Biochemist: The target is a Mg-dependent DNase from Vibrionaceae: MIELVSDRASALDTLQVAFRACPKDFDTLKQEVRAGRVSLYRLTGQGYNVTVAGEVVGHSYFLWGVVGVGVVGAIRELKTHVKAAGLQSISAETYFPLVARLGRRLQTKEQTRGDVTRMEIKV

The starting antibody Fv is: VH: EVQLVESGGGLVQPGGSLRLSCAASGFTVLTYNMNWVRQAPGKGLEWVSWIKQFDDTTYYADSVKGRFTISRDNAKNSLSLQMNSLRDEDTAVYYCARFRGYRSPEDKDVWGQGTTVTVSS VL: DIQMTQSPSSVSASVGDRVTITCRASQGISSYVAWYQQKPGKAPKFLIYAASNLASGVPSRFSGSGSGTDFTLTISSLQPEDFATYYCLQFFTTTKTFGGGTKVEIK

In silico complex, binder last:
Amino acid sequence: MIELVSDRASALDTLQVAFRACPKDFDTLKQEVRAGRVSLYRLTGQGYNVTVAGEVVGHSYFLWGVVGVGVVGAIRELKTHVKAAGLQSISAETYFPLVARLGRRLQTKEQTRGDVTRMEIKV
Amino acid sequence: EVQLVESGGGLVQPGGSLRLSCAASGFTVLTYNMNWVRQAPGKGLEWVSWIKQFDDTTYYADSVKGRFTISRDNAKNSLSLQMNSLRDEDTAVYYCARFRGYRSPEDKDVWGQGTTVTVSS
Amino acid sequence: DIQMTQSPSSVSASVGDRVTITCRASQGISSYVAWYQQKPGKAPKFLIYAASNLASGVPSRFSGSGSGTDFTLTISSLQPEDFATYYCLQFFTTTKTFGGGTKVEIK
Repeated sequence: MIELVSDRASALDTLQVAFRACPKDFDTLKQEVRAGRVSLYRLTGQGYNVTVAGEVVGHSYFLWGVVGVGVVGAIRELKTHVKAAGLQSISAETYFPLVARLGRRLQTKEQTRGDVTRMEIKV
Repeated sequence: EVQLVESGGGLVQPGGSLRLSCAASGFTVLTYNMNWVRQAPGKGLEWVSWIKQFDDTTYYADSVKGRFTISRDNAKNSLSLQMNSLRDEDTAVYYCARFRGYRSPEDKDVWGQGTTVTVSS
Repeated sequence: DIQMTQSPSSVSASVGDRVTITCRASQGISSYVAWYQQKPGKAPKFLIYAASNLASGVPSRFSGSGSGTDFTLTISSLQPEDFATYYCLQFFTTTKTFGGGTKVEIK
């Protein structure tokens, strides 16, 4: 199940851990959410409970941040919604090896640019 | 190839209603934040309204709140602006626009050519 | 709503001149200002995102600066195609506000 988050402050506090390598990016996220350009969603189901911050960039759904349990299962659900909206992929950028490791389990394509890894999953 | 084309402008009396349309080609309106911007004759730009990608959340300038309604028709790939209780100060060229996002520095804004609304007393 | 006070309202200048246009926000808006160029009968053209980031394809004679409440668009050496009206736009909150515009005219 996917639902729009109503308590944005609590969800942003939860998401902050995803940005500890890049605290300026978290400040930018907070402002993009405040300005209405980035949405916060909660994905819940069997074996997962995940909060995401995302927006459409071109033909891709770009994830600013992902925090929770069962992320692989949550992303598989998100793929169905992203495909239904006529998009082609889910993408993200990360400084964290753990997020990149989880992306490899989803068979993402990776491209490294300095300390940042861009990941993309076709839907 | 990417285009926005406004239509539905015309002459209307104060207190009347008018509905503007904006046809999009080369991209899917559902997946972008879409805006209306107006410009009164000889005056500057005024942002009017926007509708959020996916979840249909809407925002309005104070000058039009309660009178104008922005909407999207996903099947027709179009944006609409329903204008009620029109006033002389609503006379303007109305543009629909797709503004660039934070994550797309190479993307450009997409603007239509505009449609003219004249509110005549 | 956040008000954007743009000045001057017009400037008369020659090709090659340095032109400076300012916008002042009624509250702090960090760097959330965009700049637009508009020629008569045309839709606005995007120039600068987030105070200082030049859009792709915009000539390097255009630059932007500022943070907080005070923002500046500079044209370092005015060209014939730069005679136009320029607008700032705040996009800090869910509502957006254009400045009143600055018309740059040939002297």

Structural biologist: Every structure and binding outcome we discuss is a computational prediction, not a measurement.

Biochemist: Numbering each chain sequentially, what does heavy L30R+T31I+Y32S+D55V do in the first round?

Structural biologist: Predicted affinity is about the same, so the parent sequence stays. Heavy R30 meets target A85 as leucine did, and heavy I31 adds A85 to threonine's contacts with target V56 and L87. The other two positions hardly reach the target before or after.

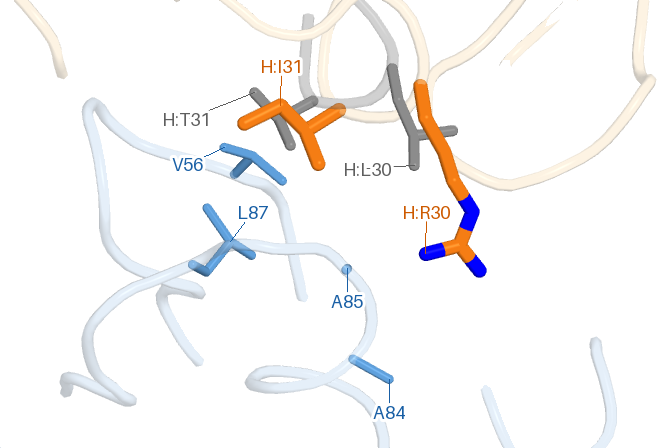
Heavy T31I and L30R near target V56, A85 and L87, with old side chains gray, new ones orange and target residues blue. Here and below, any dashes link polar atoms that lie close in one sampled model; a bond that most other predictions lack is treated as absent in the text.

Biochemist: What about light F92Y?

Structural biologist: Predicted affinity is essentially unchanged. Either ring rests against target Q31, and the hydrogen bond to Q31 comes from the binder's backbone, so it needs no hydroxyl.

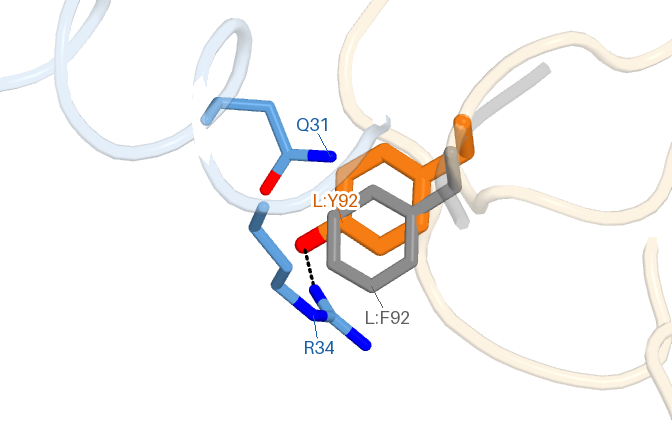
Light F92Y beside target Q31 and R34.

Biochemist: And heavy T31Y?

Structural biologist: It is predicted to stabilize the complex and enters the parent sequence. Tyrosine keeps the contacts with target V56 and L87, reaches target H59 and hydrogen-bonds to the backbone of target G86. A long ring with a polar tip probably suits this hydrophobic patch edged by accessible backbone.

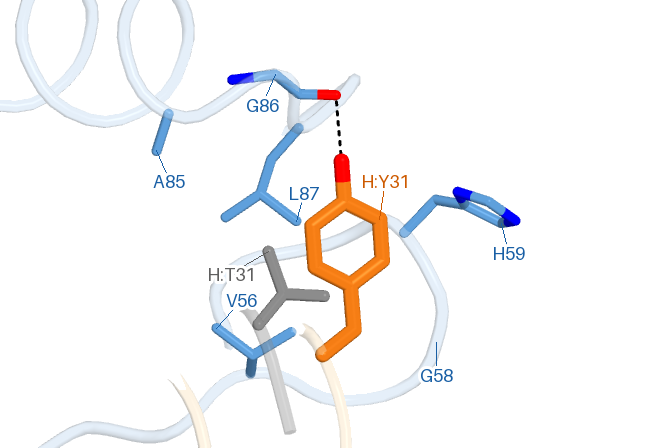
Heavy T31Y with target V56, H59, G86 and L87.

Biochemist: How does light T94A fare?

Structural biologist: Predicted affinity decreases. Both residues touch target A35, so the contacts offer no clear explanation; alanine may simply cover it less fully.

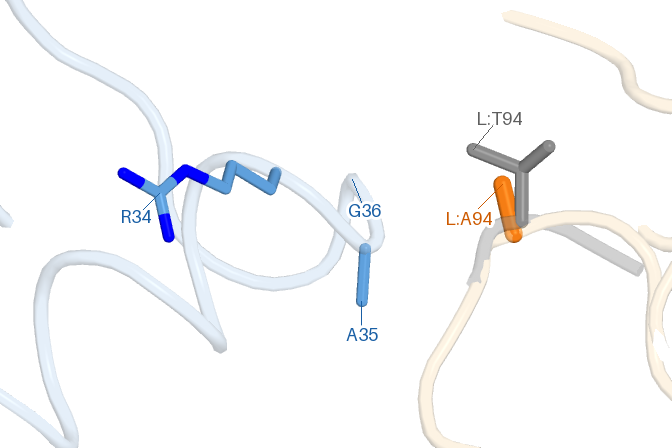
Light T94A near target R34, A35 and G36.

Biochemist: What happens with heavy Y31F+Q53M+Y59E and light F92L?

Structural biologist: They are predicted to destabilize the complex greatly. Heavy F31 and M53 lack the polar groups that bonded to the backbone of target G86 and V56, and they shift to target A85 and R37, respectively. Heavy K52 also loses its bond to target G36. Losing these anchors plausibly matters, though no substitution is isolated.

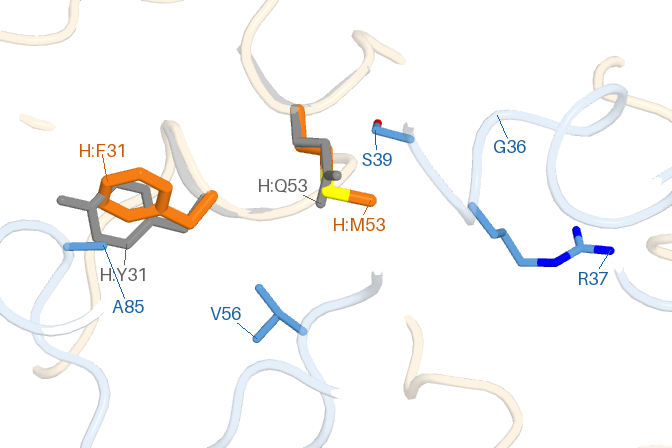
Heavy Y31F and Q53M near target R37, V56 and A85, with the old binder laid onto the new pose.

Biochemist: And heavy Y31L+K52F+R103K with light F92Y?

Structural biologist: Predicted affinity decreases sharply. Heavy L31 gives up target H59 and G86. Heavy F52 lies against target R37 and S39 but cannot make lysine's hydrogen bonds, and heavy K103 lacks arginine's salt bridge to target E93. Any of these losses could contribute.

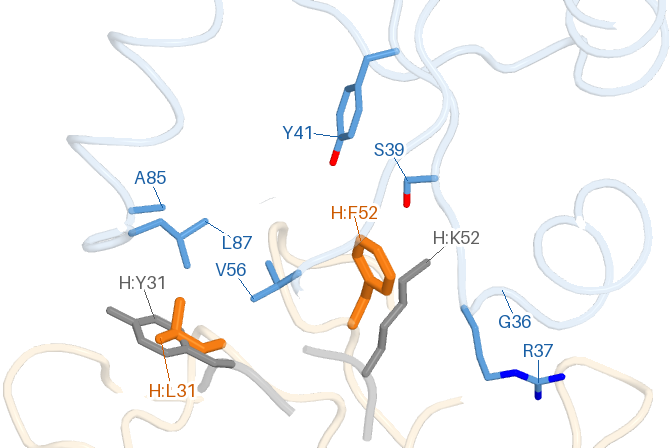
Heavy Y31L and K52F with target R37, S39, V56 and L87.

Biochemist: What of heavy Y31L+Y102I+E106D with light T94K?

Structural biologist: This set is predicted to destabilize the complex. Heavy L31 retains only target L87, and heavy I102 trades target T28 and W64 for E32. Light K94 brings a positive charge near target R8, which may add repulsion to the lost packing.

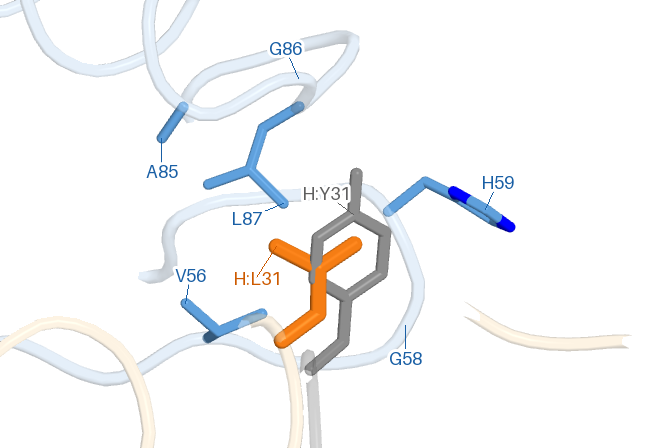
Heavy Y31L near target V56, H59 and L87.

Biochemist: What does heavy K52S do alone?

Structural biologist: Predicted affinity decreases. Lysine hydrogen-bonds to target S39 and the backbone of target G36, whereas serine seems too short to reach. Heavy D55 picks up bonds to target S39 and Y41, apparently without making up the difference.

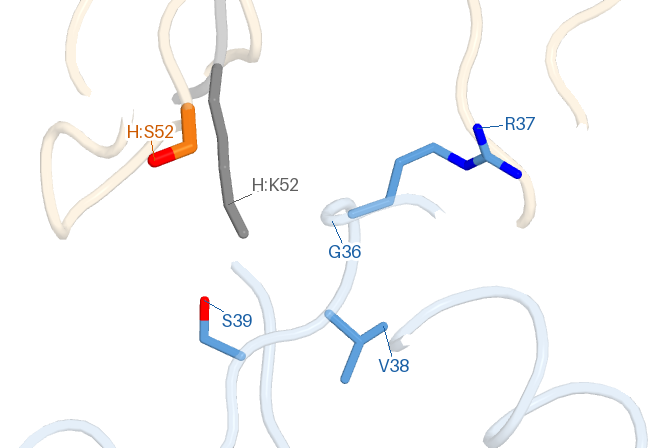
Heavy K52S beside target G36 and S39.

Biochemist: How about heavy Y31I+R100G+Y102P+P105Q?

Structural biologist: The combination is predicted to destabilize the complex. Heavy I31 touches target A85 and L87 but loses the bond to G86. Heavy P102 leaves target T28 and W64, and heavy R103 loses its salt bridge to target E93. Heavy positions 100 and 105 make no lasting contact either way, though they could affect loop shape.

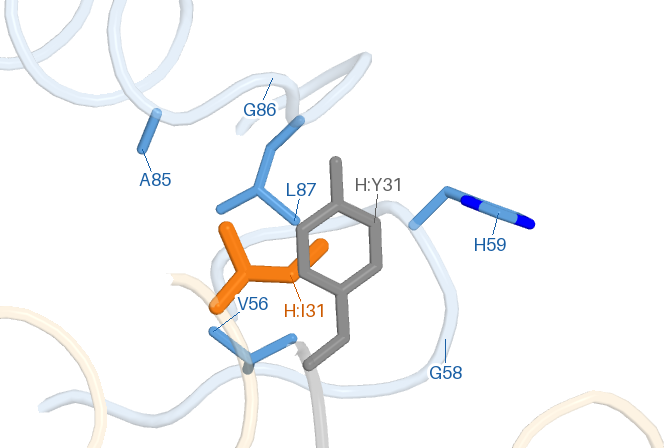
Heavy Y31I with target A85, G86 and L87.

Biochemist: And light F92Y on the current parent sequence?

Structural biologist: Predicted affinity holds level. Tyrosine now adds a side-chain hydrogen bond to target Q31, perhaps worth little more than the bonds to water it replaces.

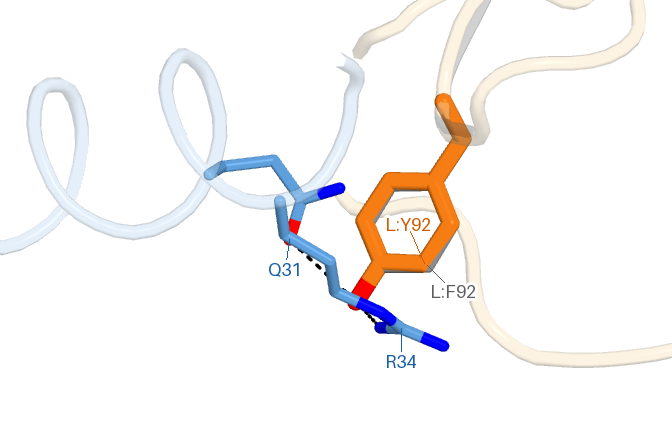
Light F92Y near target Q31 and R34.

Biochemist: What follows from heavy Y102P with light F91K+F92Y+T93S?

Structural biologist: A decrease in predicted affinity. Heavy P102 contacts target R37 instead of T28 and W64, and heavy R103 again loses target E93. Light K91 keeps its backbone bond to target R37, but lysine may be a poor neighbor for that arginine. The individual effects cannot be separated.

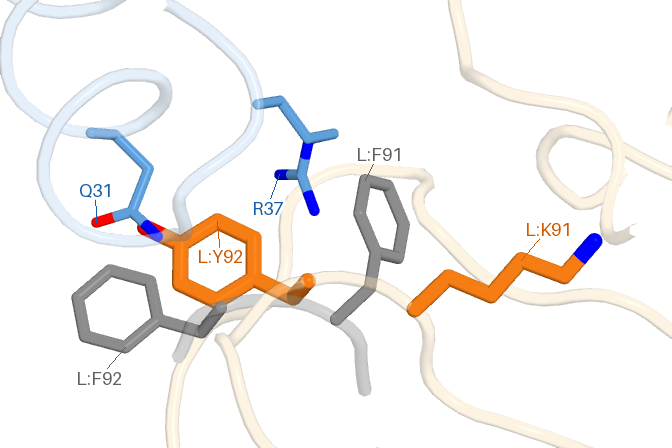
Light F92Y and F91K with target Q31 and R37.

Biochemist: And heavy D55E+R100L+Y102P with light F92Y?

Structural biologist: Predicted affinity increases, and all four join the parent sequence. Where heavy D55 only grazed target S39, the longer glutamate hydrogen-bonds to target S39 and Y41 and rests on L4. Heavy P102 meets target R37, heavy R103 switches its salt bridge from target E93 to E32, and heavy L100 has no stable contact. Glutamate's reach is a plausible contributor, but this round does not isolate it.

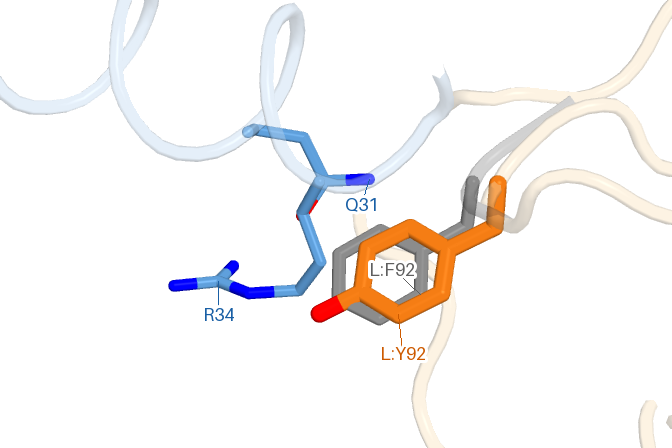
Light F92Y alongside target Q31 and R34.

Biochemist: What about heavy Q53M+F54V with light Y92Q+T93V?

Structural biologist: They are predicted to destabilize the complex strongly. Heavy M53 still touches target V56 but cannot bond to its backbone as glutamine did. The smaller heavy V54 loses target Y61 and A85, and light Q92 replaces ring packing and a backbone bond at target Q31 with a side-chain bond. The cost may be shared.

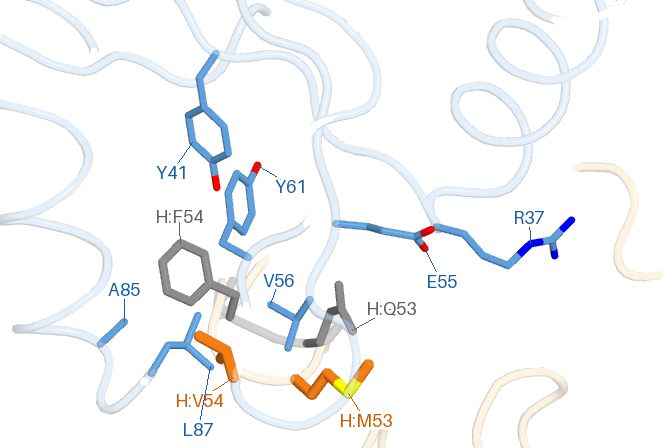
Heavy F54V and Q53M near target V56, Y61, A85 and L87.

Biochemist: How does light F91R fare?

Structural biologist: Predicted affinity decreases steeply. The backbone bond to target R37 survives, but the ring that lay against that arginine becomes another positive charge, probably replacing favorable packing with repulsion.

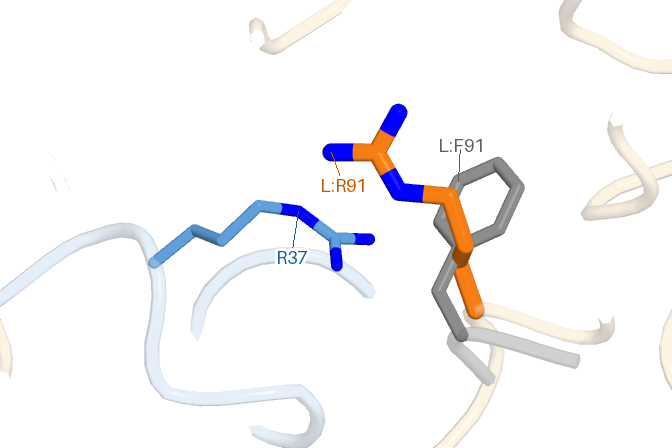
Light F91R beside target R37.

Biochemist: And light V33L?

Structural biologist: Predicted affinity hardly moves, so valine stays. Neither residue engages the target, and although light F91 loses its packing against target R37, no clear cost appears.

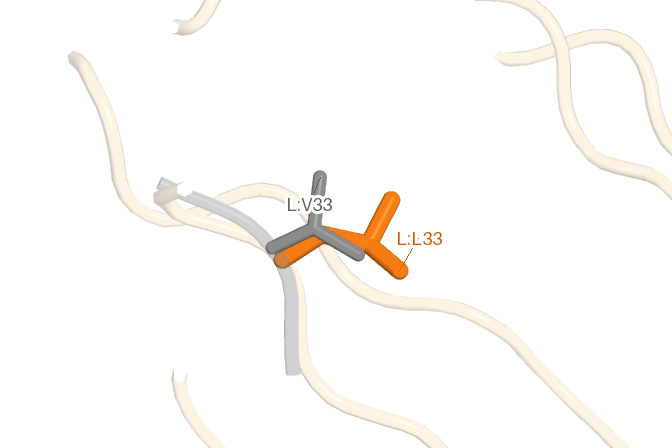
Light V33L, with no target residue close enough to draw.

Biochemist: What does light Y32R do?

Structural biologist: It is predicted to destabilize the complex markedly. Tyrosine lies against target Q31 and R37 and hydrogen-bonds to target E32. Arginine gains a salt bridge to E32 but sits near the positive R37, while heavy P102 loses its contact there. Repulsion and disturbed packing likely outweigh the new bridge.

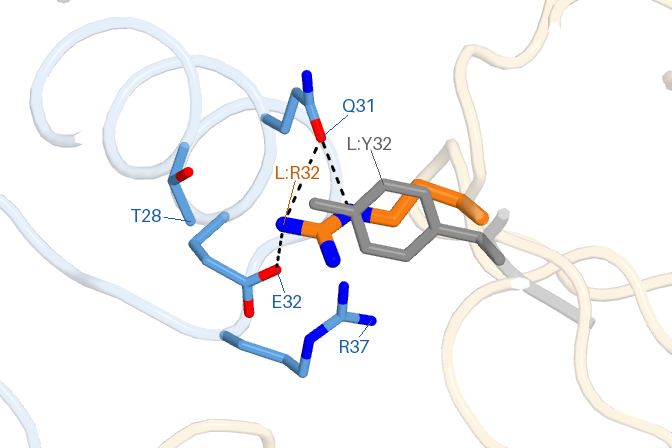
Light Y32R with target Q31, E32 and R37.

Biochemist: And heavy E55T?

Structural biologist: Predicted affinity decreases greatly. Threonine loses the contacts with target L4, S39 and Y41, and heavy Y31 and K52 each lose a bond to the target backbone. This single substitution supports the idea that glutamate's reach and carboxylate matter here.

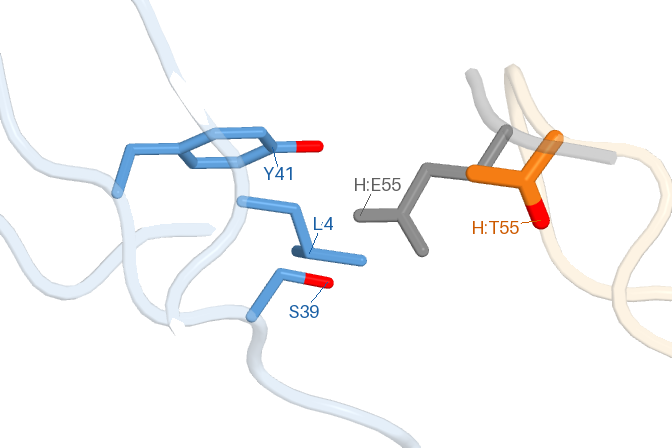
Heavy E55T near target L4, S39 and Y41.

Biochemist: Which design is best overall?

Structural biologist: The one carrying heavy T31Y+D55E+R100L+Y102P and light F92Y, with predicted affinity far above the start: VH: EVQLVESGGGLVQPGGSLRLSCAASGFTVLYYNMNWVRQAPGKGLEWVSWIKQFEDTTYYADSVKGRFTISRDNAKNSLSLQMNSLRDEDTAVYYCARFLGPRSPEDKDVWGQGTTVTVSS VL: DIQMTQSPSSVSASVGDRVTITCRASQGISSYVAWYQQKPGKAPKFLIYAASNLASGVPSRFSGSGSGTDFTLTISSLQPEDFATYYCLQFYTTTKTFGGGTKVEIK

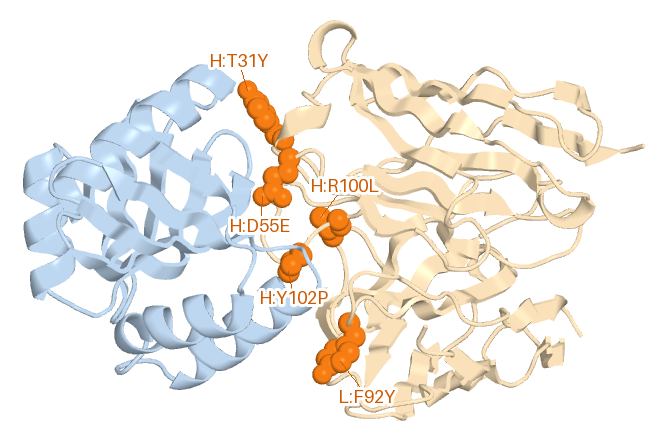
The final complex, with the target pale blue, the binder pale orange and side chains that differ from the start as orange spheres.

Biochemist: So what does this target want from a binder?

Structural biologist: The predictions favor heavy-chain side chains long enough to combine packing with hydrogen bonds: tyrosine at 31 for the patch around target V56 and L87, lysine at 52 for the backbone of target G36 and R37, and glutamate at 55 for target S39 and Y41. Heavy Q53 and F54 near target V56, and heavy R103 between target E32 and E55, also look worth keeping, though they change only in combinations.

On the light chain, they favor uncharged aromatics at 32 and 91 around target R37, either phenylalanine or tyrosine at 92 against target Q31, and threonine over alanine at 94. They disfavor shortening the heavy-chain anchors or removing their polar tips, and placing arginine at light 32 or 91, even when it gains a salt bridge.